Shaping an antibody against a bacterial PIN domain protein

A leucine sits among two lysines and a glutamate on a helix of our target, a bacterial PIN domain-containing protein. This mix of grease and charge, with the neighboring strands and loops, faces an antibody Fv.

Target sequence: MLRLVLDTNVVLDLFHWGNIDAVPIMAALEAGQIQCFADLRTLDELQRVLTYPQLKLTPEMISERYARYSSLIQVVPEGEAPPLPRCKDRDDQKFLELSARSKAHVLVSKDKALLKLKGRTTLEFQIVLPAVASKLIREKNL

Starting design: VH: QVQLQESGPGLVKPSQTLSLTCSFSGFSLSTSGYGVGWIRQPSGKGLEWLAHISWEDEKTYNPSLKSRLTISKDTSKNQVSLKITSVTAADTAVYFCARSDDSLSFFDSWGQGTLVTVSS VL: DIQMTQSTSSLSASVGDRVTITCRASQSIGMFLNWYQQKPGKAVKLLIYWASLLQSGVPSRFSGSGSGTDYTLTISSLQQEDFATYFCQQGRTDAWTFGQGTKLEIK

Structure prediction before any mutation:
């Protein structure tokens, strides 16, 4: 079964009805066809980001989106991550650490700093754009 | 349905340039995030990767053969070409083309292969 | 270059047997190990990608395992159509390399 970690911006895309690159990801999550992982640090970031004024979300929408996402993911216990390359955006290091601890196949991100680490020899997972993840879901056994 | 088919000269004389064409259908190299690689297999031996070209026109080559290899694509014709210069008997093999996913590092669809013999 | 070694060049087995084929990398490749099946006169087939994920249309009797440098392909109950040559391939670096192959023959 395909194992994913989503960065926060990709999680936000799950709730955008017109975001074609996120639609197969959300559908597969809701169908239980893929596994998605989070930990306390990535969930805390999601909760904070959902309050950003530019998203223009009501408190009710924030609560619903957080609860919906939380019901679809598996929470990974805190722990030590293996040695990893440093992401220039230090707030994104937690996604690399989570991806290693959860033994994810892919970290799905739009962040250029994370995507620049693709192919580094110390990574045990692939870093891909949402469009690539959606193509993998559509074209392979889940 | 994804299909790939190799075409080549069958017989090539030593020191000449071997030209191969991969024609494919069921995917595109213009927008799809795929790539095409070339792999060869000498008789009774294993597989050797030769070159790869991505939809973004990024090209990679087997380092031991790089000076002799040129890969190119024609996205309007759904074709990828490989040239191997200065061929010898060691270049006698079955040549395959195969589709890759640009980010995923495996070949998920292969052609049937075409035999090329280098002989005087 | 990362060298891929399949120490067994040929293997004899009977229909119904559990078969294990091994592959070793000269350095760590993580999950980036793929398995292929080749039969005479047929296109090469991807069986397993990223060490353990089953390609679409591949029977569930095929499985892959391993990490780091040591990997296995397992056929849980060998069928007549499984007699073929099996190759591992690393996708860790831009210079993809294959193992030498393991030919699975009828006993």
């Amino acid at each position: 079964m395909l194992r994913l970690v989503l960065d926060t911006n990709v999680v936000l895309d799950l709730f955008h009805w017109g975001n074609i690159d996120a639609v197969p990801i959300m559908a597969a999550l809701e169908a239980g066809q893929i596994q998605c992982f989070a930990d306390l640090r990535t969930l805390d970031e999601l909760q904070r980001v959902l309050t950003y004024p530019q998203l223009k979300l009501t408190p009710e929408m924030i609560s619903e989106r957080y609860a919906r996402y939380s019901s679809l993911i598996q929470v990974v216990p805190e722990g030590e991550a293996p040695p990893l390359p440093r992401c220039k955006d230090r707030d994104d290091q937690k996604f690399l650490e989570l991806s290693a601890r959860s033994k994810a196949h892919v970290l799905v991100s739009k962040d250029k700093a994370l995507l620049k680490l693709k192919g580094r020899t110390t990574l045990e997972f692939q870093i891909v754009l949402p469009a690539v993840a959606s193509k993998l879901i559509r074209e392979k056994n889940l | 349905q994804v299909q790939l088919q190799e075409s080549g000269p069958g017989l090539v004389k030593p020191s000449q340039t071997l030209s191969l064409t991969c024609s494919f259908s069921g995917f595109s190299l213009s927008t799809s995030g795929y790539g095409v690689g070339w792999i060869r297999q000498p008789s009774g031996k294993g597989l050797e990767w030769l070159a790869h070209i991505s939809w973004e026109d990024e090209k990679t080559y087997n380092p031991s053969l790089k000076s002799r290899l040129t890969i190119s694509k024609d996205t309007s014709k759904n074709q990828v070409s490989l040239k191997i210069t200065s061929v010898t008997a060691a270049d006698t093999a079955v040549y395959f083309c195969a589709r890759s996913d640009d980010s995923l590092s495996f070949f998920d669809s292969w052609g049937q292969g075409t035999l090329v013999t280098v002989s005087s | 270059d990362i060298q891929m070694t399949q120490s067994t060049s040929s293997l004899s087995a009977s229909v119904g047997d559990r078969v294990t084929i091994t592959c070793r990398a000269s350095q760590s490749i993580g999950m980036f190990l793929n398995w292929y099946q080749q039969k005479p006169g047929k296109a090469v087939k991807l069986l397993i990608y990223w060490a353990s994920l089953l390609q679409s249309g591949v029977p569930s009797r095929f499985s892959g395992s391993g990490s780091g440098t040591d990997y296995t392909l397992t056929i849980s109950s060998l069928q007549q159509e499984d007699f073929a040559t099996y190759f591992c391939q690393q996708g860790r670096t831009d210079a993809w390399t294959f193992g030498q192959g393991t030919k699975l023959e009828i006993k």

Binder residues carry HC or LC for heavy or light chain, and unmarked residues, such as that leucine, Leu136, are the target's. Numbering runs sequentially along each chain. All structures here are models, and all outcomes are predictions drawn from them rather than measurements. Each step alters the working design, the best one so far.

How would binding shift if the binder took on HC Phe106Tyr? It is predicted to weaken. In the third HC loop, either ring rests against Lys140, so the hydroxyl adds no new partner and may be costly to bury. We keep phenylalanine.

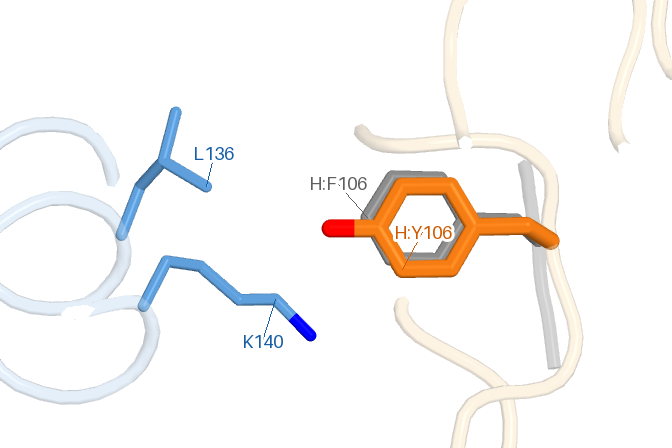
HC Phe106Tyr near Leu136 and Lys140, with the old side chain gray, the new one orange and target residues blue. Each close-up shows one of several predicted models, with close polar atoms joined by dashes; the description keeps to bonds found in a majority of the models.

What is the impact of LC Met31Leu with LC Arg92Tyr? Predicted binding strength falls sharply. The methionine lies against His105, Phe125 and Gln126, while the arginine hydrogen-bonds to the backbone of Arg120, Thr121 and Leu123. Tyrosine probably cannot reproduce those bonds, but the variant has no reliable placement, and neither swap can be blamed alone. Both are dropped.

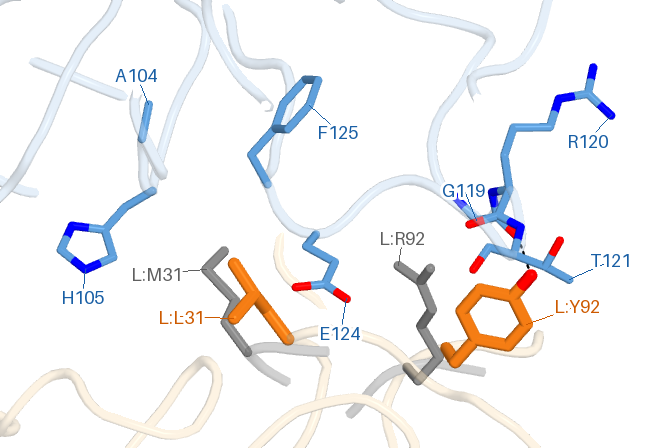
LC Met31Leu and LC Arg92Tyr near His105, Arg120, Thr121 and Phe125.

Do HC Ser100Ala, HC Asp102Glu and HC Phe106Tyr reduce affinity? Yes, the predicted loss is large. The first two positions have no steady target partner beforehand, and the model cannot settle where the variant sits. Since the tyrosine alone costs less, the other swaps may disturb the loop's shape. The starting design stands.

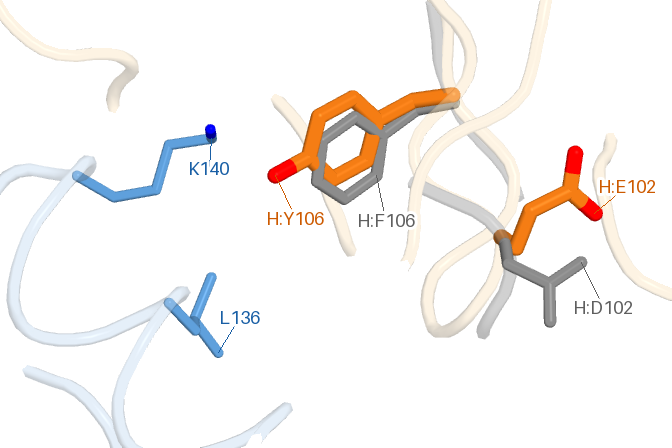
HC Phe106Tyr and HC Asp102Glu laid onto the earlier pose, with Leu136 and Lys140.

How would binding respond to HC Phe106Trp? It is predicted to strengthen. The larger ring keeps Lys140 and also reaches Leu136, which neither phenylalanine nor tyrosine does. That hydrophobic cover plausibly outweighs the lost contacts of LC Phe32 with Gln126 and LC Tyr49 with Leu136. Tryptophan joins the working design.

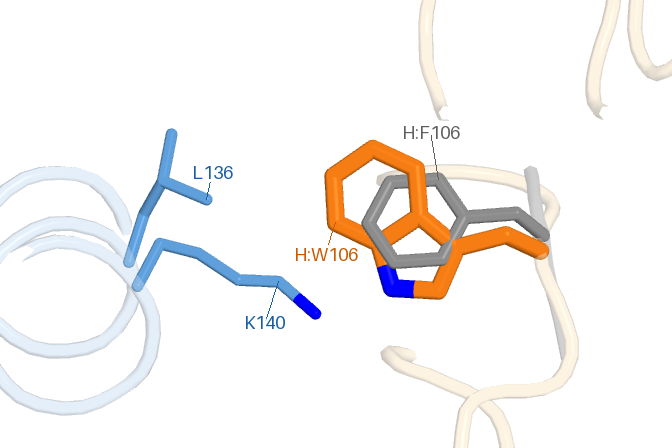
HC Phe106Trp beside Leu136 and Lys140.

What effect do HC Ser103Thr, HC Leu104Tyr and LC Leu53Val have? Computed binding strength drops steeply. Beforehand, the serine hydrogen-bonds to Lys118 and Gln126, HC Leu104 grazes Val128, Val132 and Leu136, and LC Leu53 meets His105. Extra bulk might crowd the HC loop, though the new complex is too uncertain to tell. We keep none of them.

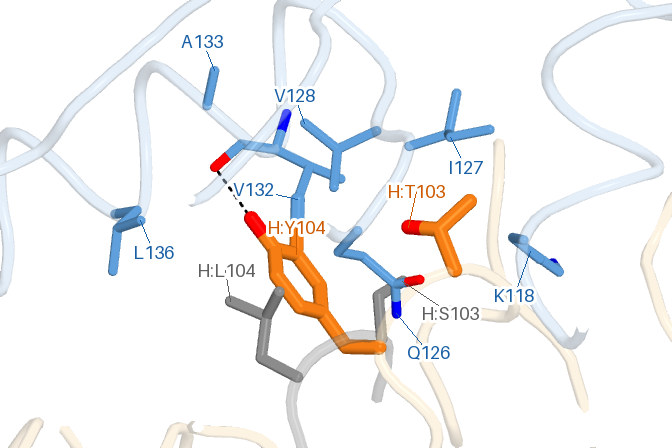
HC Ser103Thr and HC Leu104Tyr near Lys118, Gln126, Val132 and Leu136.

Does HC Tyr34Lys lower affinity? Yes, greatly, by prediction. In the first HC loop, tyrosine lies along Lys135 and hydrogen-bonds to Glu139. Lysine makes a salt bridge with Glu139 but brings its positive charge close to Lys135, which also loses its bond to the HC Gly33 backbone. Repulsion and lost packing seem to outweigh the bridge, so tyrosine stays.

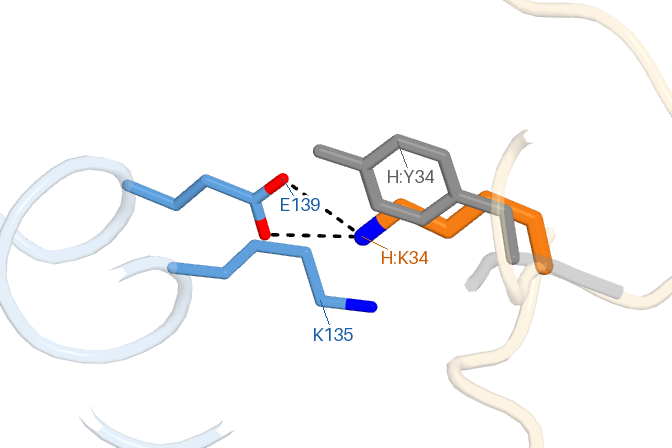
HC Tyr34Lys with Lys135 and Glu139.

How would binding move with HC Ser32Gln, HC Tyr34Asn and LC Leu53Val? We expect it to weaken. Glutamine loses the serine's backbone bond to Lys135. Asparagine bonds to that lysine but gives up the ring's packing and the link to Glu139, while the shorter valine leaves His105. A new bridge from HC Asp102 to Lys118 apparently cannot compensate, and the swaps are discarded.

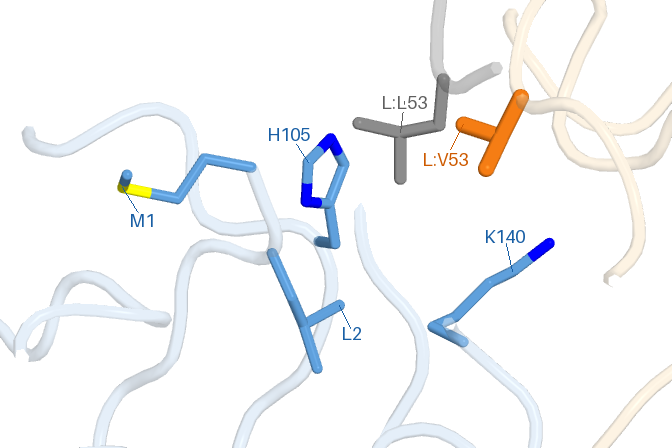
LC Leu53Val near Met1, Leu2, His105 and Lys140.

What is the impact of HC Trp106Tyr, LC Gly30Arg and LC Tyr49Asn? Predicted binding strength decreases greatly. The glycine only brushes Glu124, but the tryptophan and the framework tyrosine both press on Lys140. Shrinking both may remove that support, although the variant finds no dependable position to confirm it. The working design is unchanged.

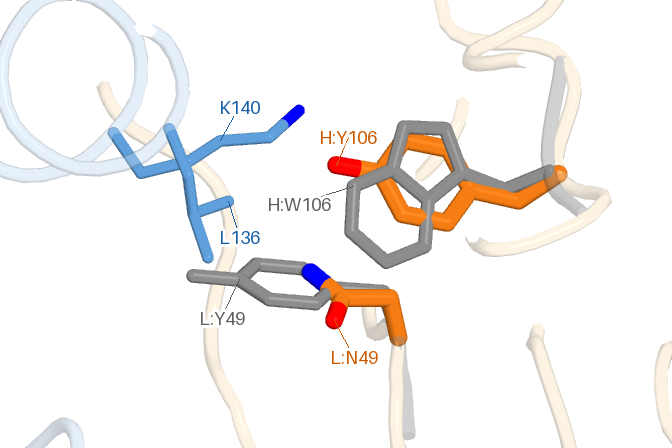
HC Trp106Tyr and LC Tyr49Asn laid onto the earlier pose, with Leu136 and Lys140.

Do HC Asp101Leu and LC Trp50Tyr reduce affinity? No, they are predicted to raise it. The aspartate bridges to Lys135 but sits near the like-charged Glu139. Leucine instead nestles against Lys135 and Leu136, plausibly suiting lysine's hydrocarbon stem while removing the repulsion. The tyrosine trades Leu136 for Leu2 and hydrogen-bonds to Gln126, and HC Asp102 gains a bridge to Lys118. Both swaps go forward, with the credit undivided.

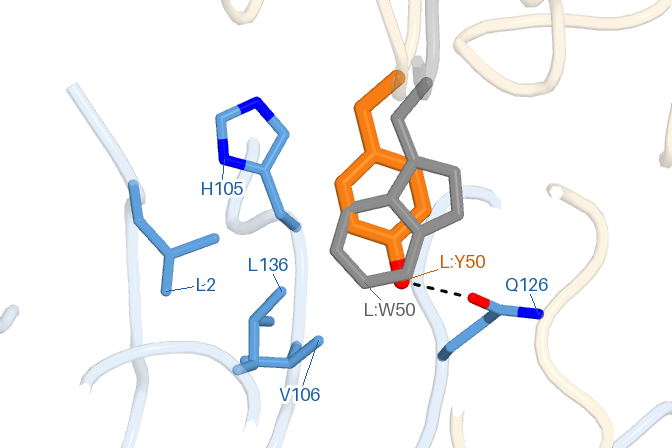
LC Trp50Tyr among Leu2, His105, Val106, Gln126 and Leu136.

How would binding shift with LC Leu53Phe and LC Arg92Lys? It weakens in the model. Phenylalanine meets the same Met1, Leu2 and His105 as leucine, and lysine preserves arginine's backbone bonds and its bridge to Glu124. The visible loss is at LC Tyr50, which gives up Val106 and its hydrogen bond to Gln126, perhaps nudged by the new ring. We set the pair aside.

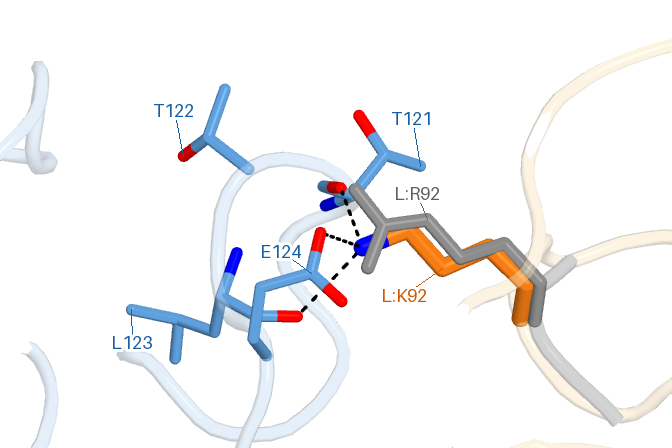
LC Arg92Lys beside Thr121, Thr122, Leu123 and Glu124.

What do HC Glu58Asp, HC Ser105Asp and LC Leu53Asp do to binding strength? The prediction is a large decrease. Either acid at HC position 58 merely skims Lys118, and HC Asp105 gains a hydrogen bond to Gln126. LC Asp53, however, loses the leucine's packing against Met1, Leu2 and His105. Charge probably suits that largely nonpolar patch poorly. None is retained.

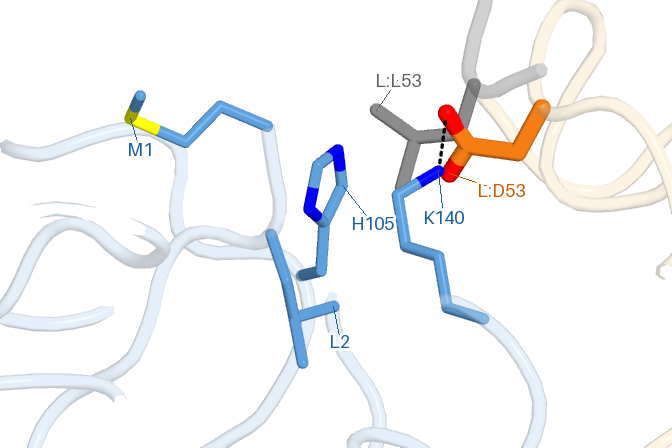
LC Leu53Asp near Met1, Leu2, His105 and Lys140.

Do HC Ser54Asn, LC Tyr50Trp and LC Arg92Lys lower affinity? No, computed affinity rises. The restored tryptophan gives up the hydrogen bond to Gln126 but regains Leu136 while keeping Leu2. Lysine holds arginine's polar contacts and also leans on Thr121. HC position 54 has no steady partner before or after, so contacts cannot explain any part it plays. All three enter the working design.

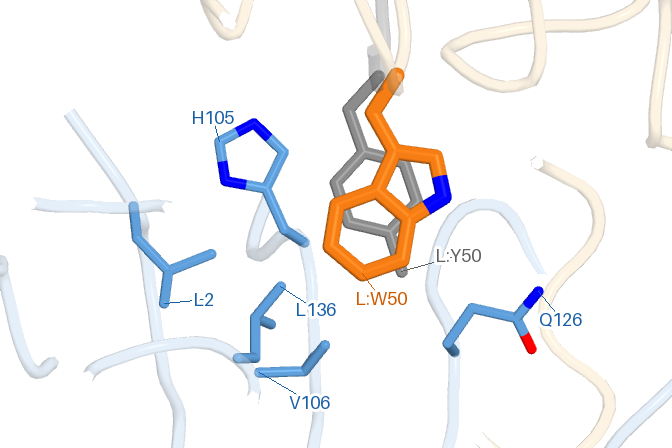
LC Tyr50Trp among Leu2, His105, Val106, Gln126 and Leu136.

How would binding change with HC Trp106Gln and LC Ser56Thr? It is predicted to stay about the same. Glutamine loses Lys140 and scarcely reaches Leu136. Where serine only rests on Lys140, threonine bonds to the backbone of Glu139 and Lys140 and extends to Leu142. Gain and loss may cancel, and we keep the working design.

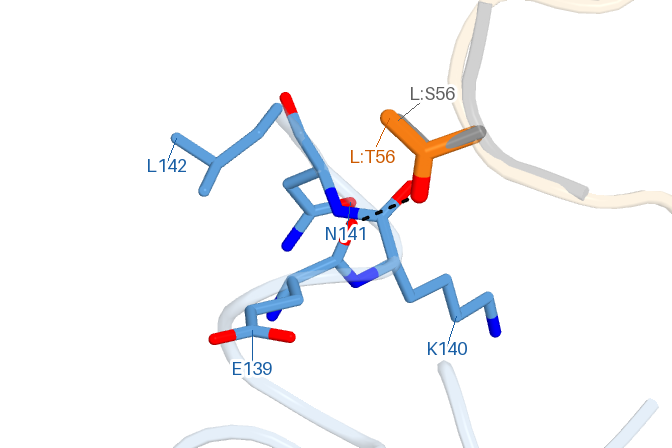
LC Ser56Thr beside Glu139, Lys140, Asn141 and Leu142.

What is the effect of HC Leu101Val with LC Leu53Phe? Predicted binding strength decreases. Leucine spans Val132, Lys135 and Leu136, whereas valine reaches only Leu136, and HC Arg99 loses its bridge to Glu139. Phenylalanine adds Leu2 and Leu142, seemingly too little in return. Neither swap is kept.

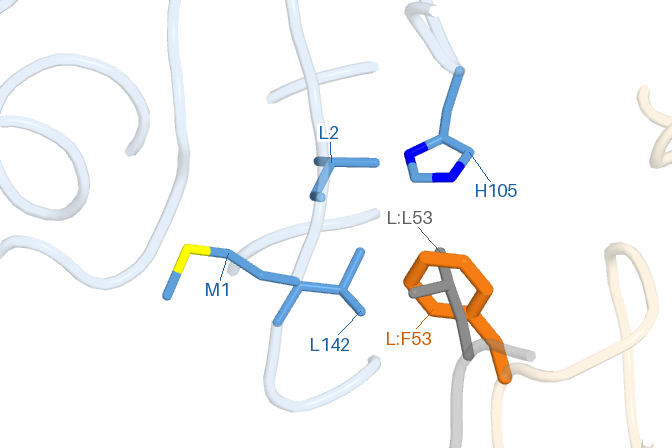
LC Leu53Phe near Met1, Leu2, His105 and Leu142.

The best design therefore carries HC Ser54Asn, HC Asp101Leu, HC Phe106Trp and LC Arg92Lys. It is predicted to bind far better than the start, with a confidently modeled interface.

Final design: VH: QVQLQESGPGLVKPSQTLSLTCSFSGFSLSTSGYGVGWIRQPSGKGLEWLAHINWEDEKTYNPSLKSRLTISKDTSKNQVSLKITSVTAADTAVYFCARSLDSLSWFDSWGQGTLVTVSS VL: DIQMTQSTSSLSASVGDRVTITCRASQSIGMFLNWYQQKPGKAVKLLIYWASLLQSGVPSRFSGSGSGTDYTLTISSLQQEDFATYFCQQGKTDAWTFGQGTKLEIK

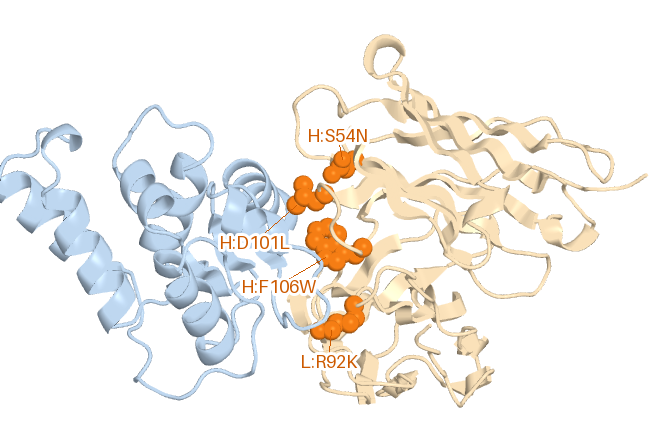
The whole final complex, with the target pale blue, the binder pale orange and side chains that differ from the start as orange spheres.

So what does this target want? The predictions favor generous hydrophobic side chains around Leu136: HC Leu101, HC Trp106 and LC Trp50. Only HC Trp106 shows its benefit as a lone swap, and even it can give way to glutamine when LC Thr56 comes along. They also favor HC Tyr34 against Lys135 and Glu139, LC Leu53 by Met1 and His105, and a long, positive hydrogen-bond donor at LC position 92 for the loop from Thr121 to Glu124. Salt bridges from HC Arg99 to Glu139, HC Asp102 to Lys118 and HC Asp108 to Lys140 round out the modeled interface.

They disfavor lysine at HC position 34 and tyrosine at HC position 106. With less certainty, since those swaps come in company, they also argue against shortening HC Leu101 or making LC Leu53 smaller, aromatic or acidic.